# Designing an antibody Fv against bacterial DnaJ

Target, a sequence from the bacterial molecular chaperone DnaJ: MANPVPRSQTFATLVASQPHNELFRFSLAQALLAEQRPADAVEHLILCAQKKADWMMPRILLSKALLGLSRPADARPWLEEALQLAIDQSHEDPERELRAILAELA

Starting Fv: VH: EVQLVQSGAEVKKPGESLKISCKGSGYTSTLDTDHWVRQAPGQRLEWMGSIRIKNGAPAYNQKFKDRFVFSLDTSVSTAYLQISSLKAEDTAVYYCARSKHGEMLYWGQGTTVTVSS VL: DIQMTQSPSSVSASVGDRVTITCSASQGISSHVNWYQQKPGKAPKLLIYHASTLQSGVPSRFSGSGSGTDFTLTISSLQPEDFATYYCQYGSKNSYTFGGGTKLEIK

The predicted pose of the binder on its target:
Amino acid sequence: MANPVPRSQTFATLVASQPHNELFRFSLAQALLAEQRPADAVEHLILCAQKKADWMMPRILLSKALLGLSRPADARPWLEEALQLAIDQSHEDPERELRAILAELA
Amino acid sequence: EVQLVQSGAEVKKPGESLKISCKGSGYTSTLDTDHWVRQAPGQRLEWMGSIRIKNGAPAYNQKFKDRFVFSLDTSVSTAYLQISSLKAEDTAVYYCARSKHGEMLYWGQGTTVTVSS
Amino acid sequence: DIQMTQSPSSVSASVGDRVTITCSASQGISSHVNWYQQKPGKAPKLLIYHASTLQSGVPSRFSGSGSGTDFTLTISSLQPEDFATYYCQYGSKNSYTFGGGTKLEIK
Repeated sequence: MANPVPRSQTFATLVASQPHNELFRFSLAQALLAEQRPADAVEHLILCAQKKADWMMPRILLSKALLGLSRPADARPWLEEALQLAIDQSHEDPERELRAILAELA
Repeated sequence: EVQLVQSGAEVKKPGESLKISCKGSGYTSTLDTDHWVRQAPGQRLEWMGSIRIKNGAPAYNQKFKDRFVFSLDTSVSTAYLQISSLKAEDTAVYYCARSKHGEMLYWGQGTTVTVSS
Repeated sequence: DIQMTQSPSSVSASVGDRVTITCSASQGISSHVNWYQQKPGKAPKLLIYHASTLQSGVPSRFSGSGSGTDFTLTISSLQPEDFATYYCQYGSKNSYTFGGGTKLEIK
């Protein structure tokens, strides 16, 4: 009986075939986070954020991954960018959550 | 710590132009936004507009779109306000201020502009 | 276009009094309101941001409350250095509006 393939393996294959596809890379990062591998997700989330300047979700996930890795100084710039995108894009629930996270870091 | 220092007082005649500078000690983030705020004698604070460091894109209060130009020189951490075709009603104190997410935490000392014939 | 209606326009009070200043927005603005203190000849100073968060270094006698359209700045026990003009300010995205100000004078 074969072990099920982790979702991160599936998306890693897709990313290898199309390395510039930001949606495949984001799916890979989400799978890595779900598999409790935040350190492996960081590089992919940075690439997503760099690919699209107005993309809020990779910045949120990246900042939370860095906080979970005990890297709050590295997380702060991403939290602040995500907060500004939430404000600019009128995402009230993310705005509230991000402000609470930043207040705890103070 | 951010400190904003503005250029000195100006006395001008109607029709002339001026350029006010606002020098900071350095930008701490590309999210930093410089604002210009006017206060005519005895009057309320009036937001004129802003310019975001990230891309130098100004946003103007509709009232101030015609004769007022905002600019940045990030290499010397300085914002500028240019006013052309000065009018008597431009007499005011002009403040620069800096925000990150909309709250104006840091303020310059103000530049007094007097326009009289 | 968001308008901020601030009241009262002036108030006379004594040291030790509780003072309340209100600000009403022309439409819902969530908690995107900041409060400033301005003394004569000086630049404004941020007191409260995001409706209720006290800025670092501001005395705890200052507090802010409200959400949506109605916002309040409260000074719980007025001190001599608190005589100034107070402004509310809406600020979100590329849109910013100051209220008309409230001049707080010593009685």

The site runs from a helix bearing Glu80, Leu83, Gln84, Ile87 and Asp88, through a loop at Ser90, to a helix bearing Glu95 and Arg99. Heavy-chain residues are marked H: and light-chain residues L:, numbered sequentially along each chain rather than by an antibody scheme. Target residues have no prefix.

Every structure and binding outcome here comes from computation, with no experiment behind it. Each trial makes replacements in the parent, the best design up to that point, and is judged against it.

## The charged rim

Trial 1 combines H:L31I, H:R52D, L:S30T and L:S92R. Predicted binding is far weaker, and the variant cannot be placed reliably on the target. In the parent, H:Leu31 of CDR-H1 lies against Glu80, Glu81 and Gln84, H:Arg52 of CDR-H2 forms a salt bridge with Asp88, and L:Ser30 and L:Ser92 only graze Glu92 and Ile87, respectively. Facing Asp88 with another acid is a plausible cause, but the replacements are not tested separately.

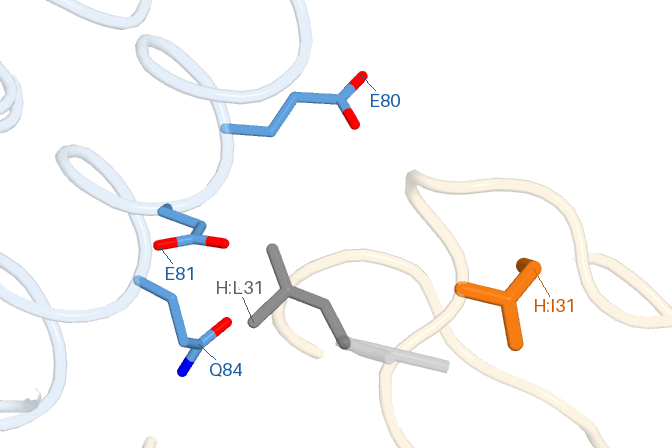
H:L31I near Glu80, Glu81 and Gln84, with the variant overlaid on the parent's pose, the old side chain gray, the new one orange and target residues blue. In every panel, a dashed line is a polar contact in that particular model; some don't hold up in repeat predictions, and the text doesn't count them.

With H:K100L and L:H50D in trial 2, computed binding goes down. In CDR-H3, leucine gives up the salt bridge from H:Lys100 to Glu80 and only brushes Glu80 and Gln84. In CDR-L2, aspartate turns the histidine's hydrogen bond with Arg99 into a salt bridge, but also sits near the like charge of Glu95. The lost bridge, the repulsion or both may outweigh the new pairing.

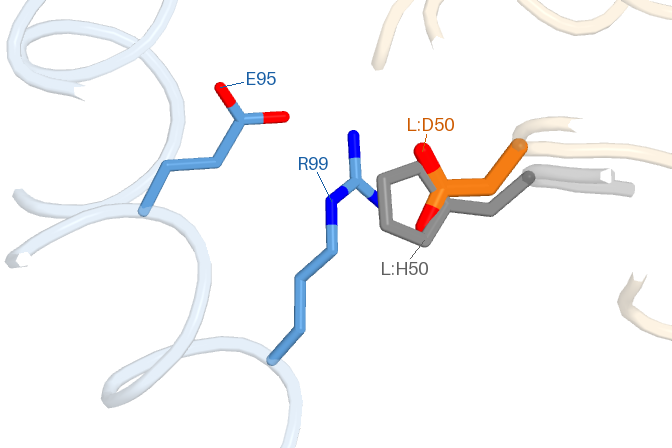
L:H50D beside Glu95 and Arg99.

## CDR-H3 and the surface around Leu83 and Ile87

Trial 3 introduces H:H101F and H:E103Q, and the modelled interface improves. H:Phe101 keeps the histidine's packing against Glu80, Leu83, Gln84 and Ile87 while giving up its hydrogen bond to Gln84. A nonpolar ring probably suits the leucine and isoleucine here. H:Gln103 lightly touches Arg99, where the glutamate had no lasting contact, and removes a negative charge near a largely acidic site. Either could contribute, and both enter the parent.

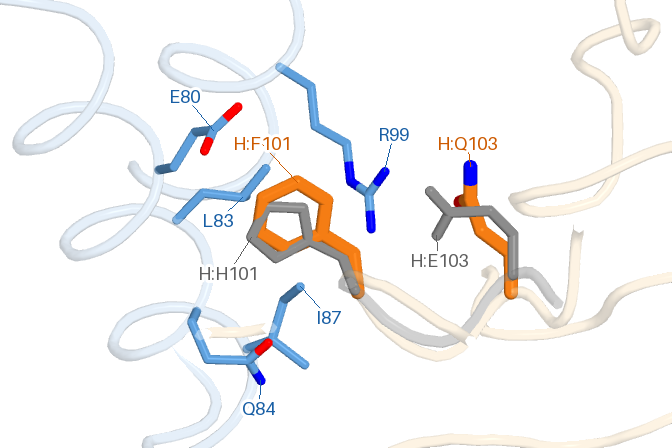
H:H101F and H:E103Q with Glu80, Leu83, Gln84, Ile87 and Arg99.

H:F101Y alone, in trial 4, is far inferior by the score and yields no dependable bound structure. Tyrosine adds only a hydroxyl, which suggests that the surroundings of the ring accommodate extra length or polarity poorly.

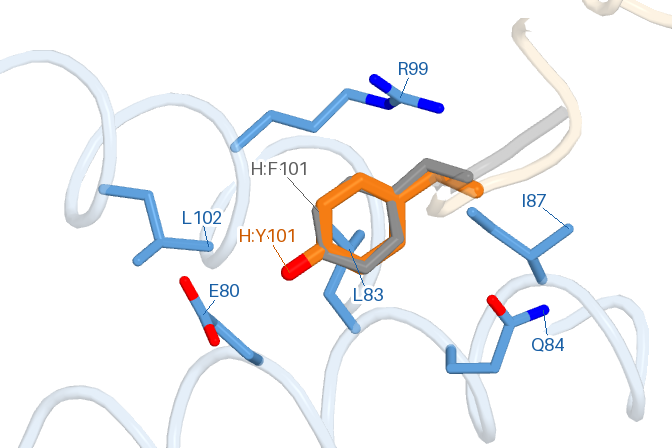
H:F101Y among Glu80, Leu83, Gln84, Ile87, Arg99 and Leu102.

Trial 5 pairs H:F101Q with L:S92Q in CDR-L3 and is predicted to weaken binding greatly. The binding mode becomes uncertain. Exchanging a well-packed ring for a flexible amide seems the likelier cause, since L:Ser92 hardly reaches Ile87.

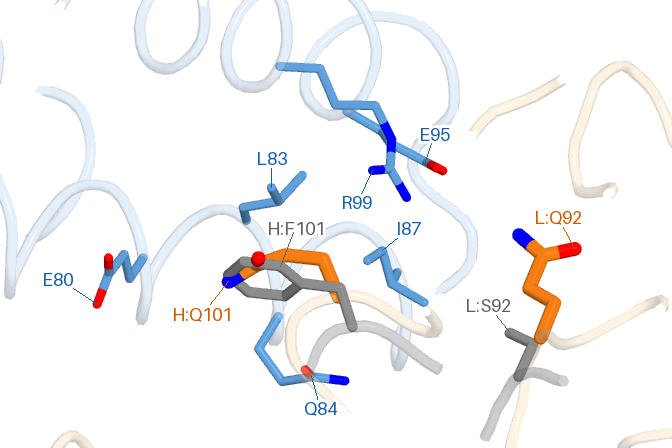
H:F101Q and L:S92Q with Glu80, Leu83, Gln84, Ile87, Glu95 and Arg99.

For H:K100R with L:S92I, trial 6, predicted binding is essentially unchanged. Arginine preserves the salt bridge to Glu80, and isoleucine packs against Ile87 more fully than serine did. L:Lys93 also reaches Ile87, and the H:Phe101 backbone gains a hydrogen bond to Arg99. The added contacts bring no net benefit, so the parent stays.

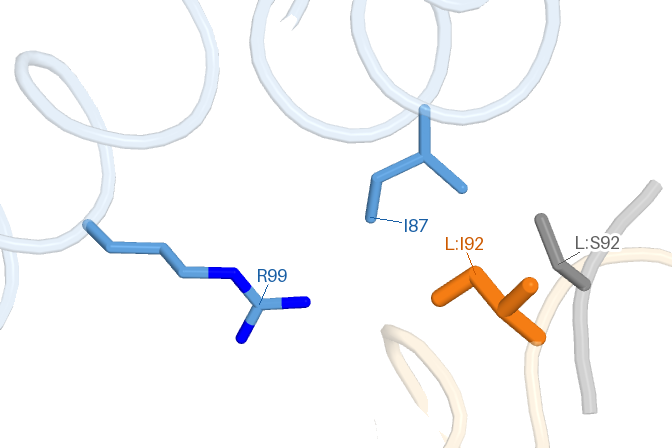
L:S92I with Ile87 and Arg99.

Trial 7 makes the single replacement H:F101V. Computed binding goes down sharply, and no convincing complex emerges. Valine is nonpolar but short and branched, and probably cannot span the surface from Glu80 to Ile87 that phenylalanine covers. Hydrophobicity alone appears insufficient.

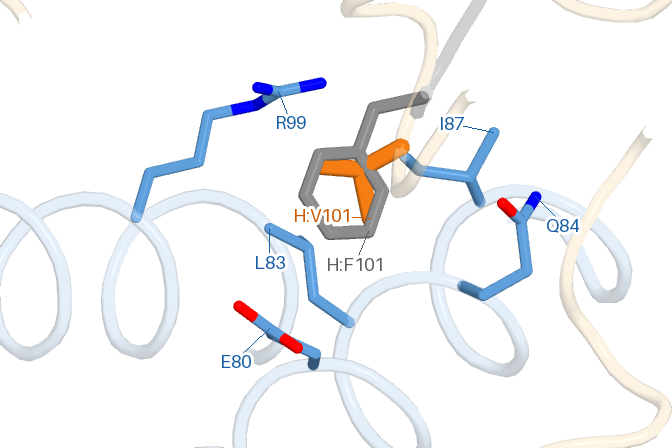
H:F101V facing Glu80, Leu83, Gln84, Ile87 and Arg99.

In trial 8, H:F101N and L:S92V make the modelled interface deteriorate severely, leaving the Fv without a well-defined position. Asparagine is smaller and more polar than the ring it replaces. Because the similar isoleucine was tolerated in place of L:Ser92 in trial 6, suspicion falls mainly on the asparagine.

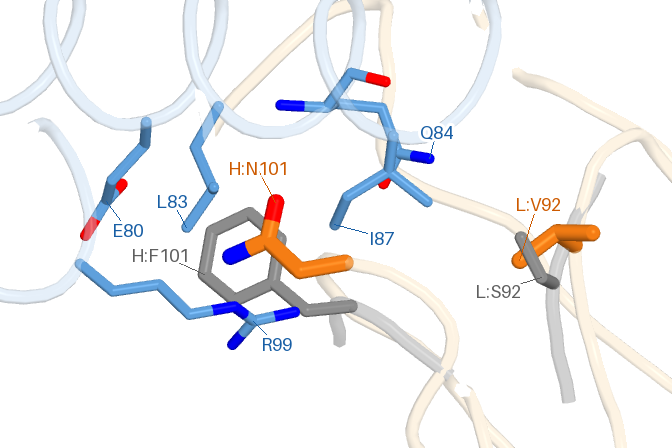
H:F101N and L:S92V with Glu80, Leu83, Gln84, Ile87 and Arg99.

## The loops around the centre

Trial 9 brings together H:P58L, H:G102L, L:S30G and L:G91A, and predicted binding is stronger. H:Leu102 packs against Ile87, where glycine had no side chain to offer, plausibly extending the nonpolar patch beside H:Phe101. H:Leu58 and L:Ala91 make no lasting target contact, and L:Gly30 loses the serine's faint touch on Glu92.

Nearby, the H:Phe101 backbone gains a hydrogen bond to Arg99, and L:Lys93 trades its bond to Ser90 for one to the Asp88 backbone. The new leucine contact is the most direct explanation, though it is not isolated. All four replacements are carried forward.

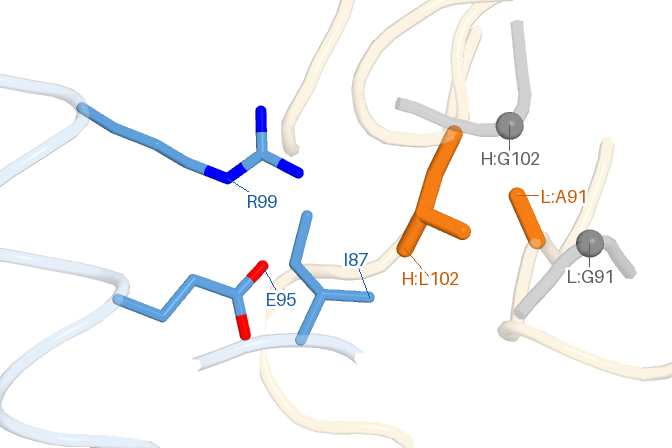
H:G102L and L:G91A with Ile87, Glu95 and Arg99.

Trial 10, H:D32F in CDR-H1, is superior by the score and becomes the parent. Neither side chain touches the target consistently, so contacts do not explain the gain. Removing a negative charge or changing the loop's packing might help indirectly.

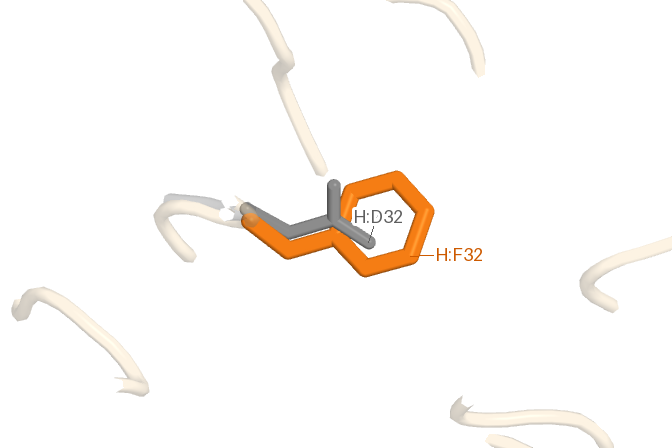
H:D32F, with no target residue near enough to be drawn.

## CDR-L2, CDR-H1 and the two helices

L:H50Y and L:T53S, in trial 11, are predicted to strengthen binding. L:His50 packed only against Arg99 in this parent, whereas L:Tyr50 lies across Glu95, Arg96 and Arg99. A broad aromatic ring with a polar tip suits the long side chains of this charged surface. L:Ser53, like the threonine before it, stays clear of the target, so tyrosine is the likelier contributor. Both are kept.

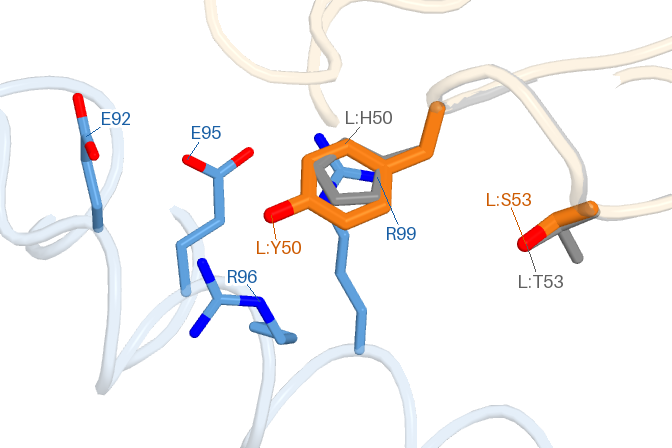
L:H50Y and L:T53S with Glu92, Glu95, Arg96 and Arg99.

Trial 12 restores the original histidines through H:F101H and L:Y50H, and computed binding goes down. H:His101 retains the ring packing and the backbone bond to Arg99, and adds contact with Gln84 and a hydrogen bond to the Glu80 backbone. H:Leu31 also regains Glu81. L:His50, however, loses Glu95 and Arg96. That narrower contact, or a more polar ring against Leu83 and Ile87, may cost more than the additions supply.

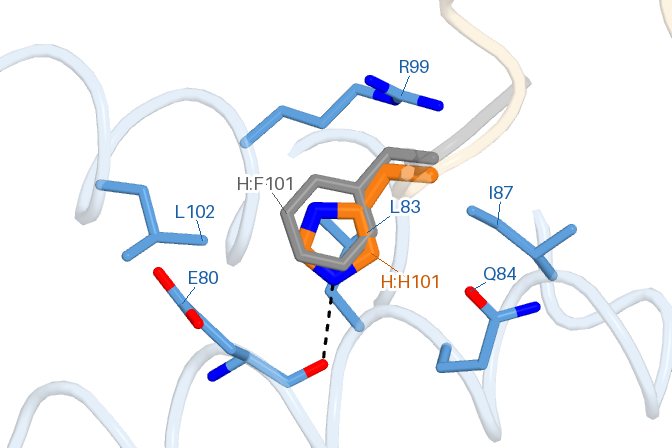
H:F101H among Glu80, Leu83, Gln84, Ile87, Arg99 and Leu102.

With H:L31F, H:T33S, L:Y50H and L:K93R, trial 13 is inferior by the score. H:Phe31 adds Glu81 to the leucine's contacts with Glu80 and Gln84, position H:33 remains off the target, and L:Arg93 engages Asp88 just as lysine did. L:His50 packs against Arg96 and Arg99 and meets Glu95 through a hydrogen bond instead of packing. Losing the tyrosine is shared with trial 12, which hints at its value without proving it.

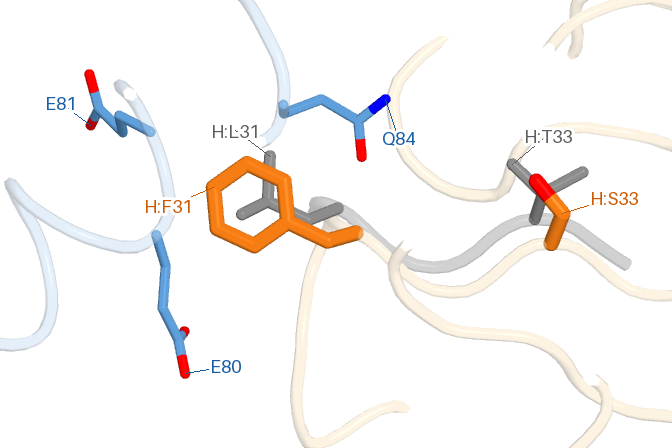
H:L31F and H:T33S near Glu80, Glu81 and Gln84.

## CDR-H3 between Glu80 and Arg99

Trial 14 applies H:K100F and H:L102Y. The modelled interface deteriorates greatly, and no trustworthy binding mode is found. Phenylalanine cannot reproduce the lysine's salt bridge to Glu80, and tyrosine may be too bulky where leucine meets Ile87. Either could be responsible.

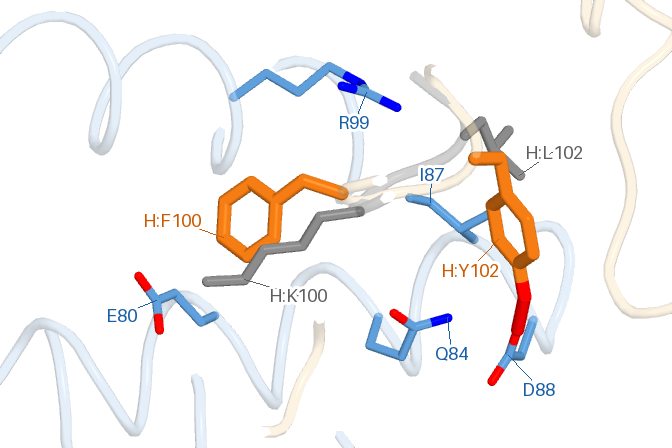
H:K100F and H:L102Y with Glu80, Gln84, Ile87, Asp88 and Arg99.

H:K100V with H:F101Y, trial 15, gives much weaker predicted binding and again no reliable placement. Valine removes the charge that pairs with Glu80, while tyrosine repeats a replacement that was damaging alone in trial 4. The valine's own cost cannot be read from this pair.

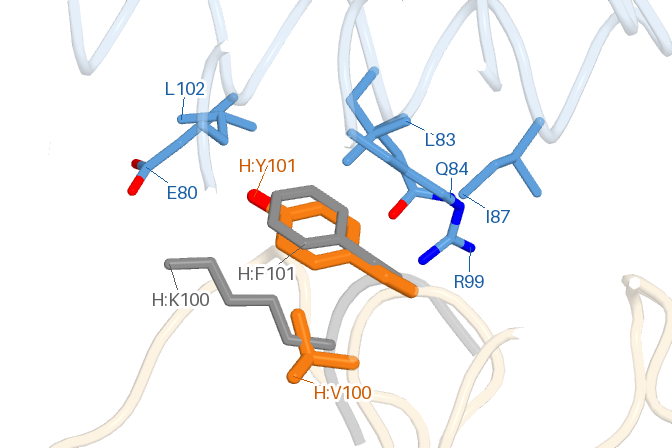
H:F101Y and H:K100V with Glu80, Leu83, Gln84, Ile87, Arg99 and Leu102.

Trial 16 tests H:F101Y by itself in the current parent, and computed binding goes down steeply. This time the contacts can be read. Tyrosine hydrogen-bonds to Glu80, still packs against Glu80 and Leu83, and keeps the backbone bond to Arg99, but it reaches the target's Leu102 and leaves Ile87. Accommodating the hydroxyl may shift the ring away from a favorable nonpolar contact.

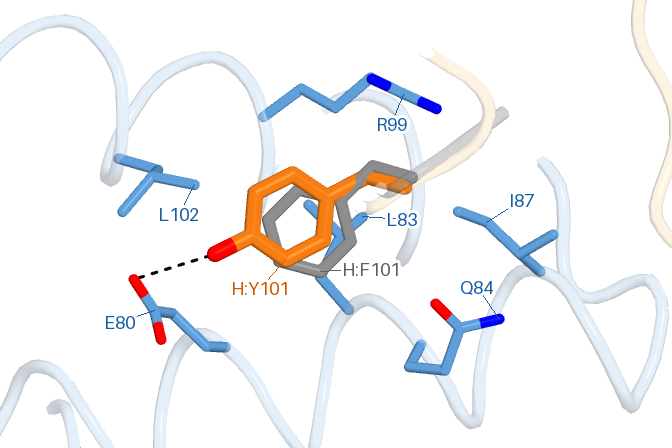
H:F101Y with Glu80, Leu83, Gln84, Ile87, Arg99 and the target's Leu102.

Trial 17, H:F101N alone, is far inferior by the score. Asparagine still contacts Leu83 and Ile87, and its backbone bonds to Gln84 as well as Arg99, but packing against Glu80 is gone. H:Leu31 picks up Glu81, while H:Gln103 loses the hydrogen bond it makes to Arg99 in the parent and L:His32 stops packing against Glu95. A small polar group seems to fill this space poorly, with effects that spread to the neighboring helix.

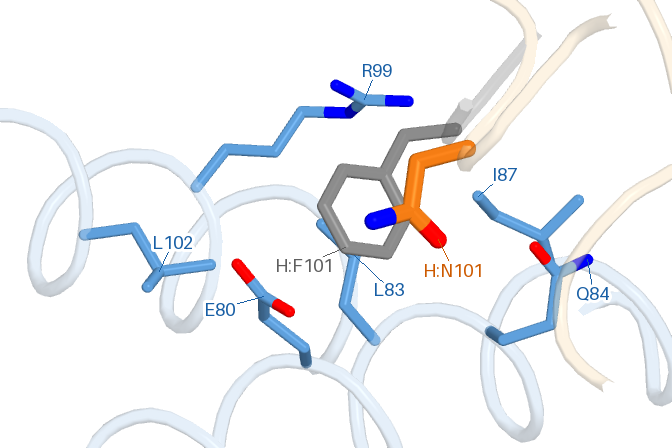
H:F101N with Glu80, Leu83, Gln84, Ile87, Arg99 and Leu102.

## What the site favors

The best design is the one from trial 11. Its predicted binding is far stronger than that of the start, and its interface is modelled with confidence. It carries H:D32F, H:P58L, H:H101F, H:G102L, H:E103Q, L:S30G, L:H50Y, L:T53S and L:G91A.

Final Fv: VH: EVQLVQSGAEVKKPGESLKISCKGSGYTSTLFTDHWVRQAPGQRLEWMGSIRIKNGALAYNQKFKDRFVFSLDTSVSTAYLQISSLKAEDTAVYYCARSKFLQMLYWGQGTTVTVSS VL: DIQMTQSPSSVSASVGDRVTITCSASQGIGSHVNWYQQKPGKAPKLLIYYASSLQSGVPSRFSGSGSGTDFTLTISSLQPEDFATYYCQYASKNSYTFGGGTKLEIK

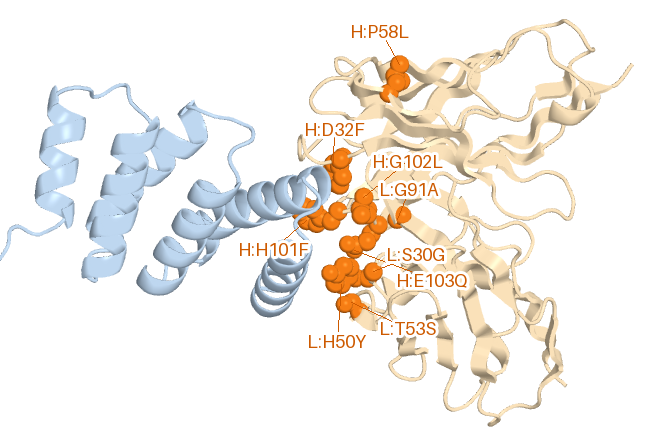
The whole final complex, with the target pale blue, the binder pale orange and side chains that differ from the start as orange spheres.

The predictions favor a nonpolar centre, with H:Phe101 against Glu80, Leu83 and Ile87 and H:Leu102 beside it on Ile87. Position H:101 appears to need both the size and the nonpolar character of phenylalanine. Tyrosine, valine and asparagine are each very costly alone, and variants with glutamine or histidine also fall behind.

Around that centre, they favor positive side chains facing the acids: lysine or arginine at H:100 for Glu80, and H:Arg52 and L:Lys93 at Asp88. H:Leu31 covers Glu80 and Gln84. On the other helix, the preferred arrangement has the aromatic L:Tyr50 across Glu95, Arg96 and Arg99, with hydrogen bonds from L:His32 to Glu95 and from H:Gln103 and the H:Phe101 backbone to Arg99. Off the contact surface, phenylalanine is preferred to aspartate at H:32.

The predictions argue against removing the charge at H:100 or placing acids near Asp88 and Glu95, although that evidence comes from combined replacements. They also disfavor trading the fit of the central ring for an extra hydrogen bond.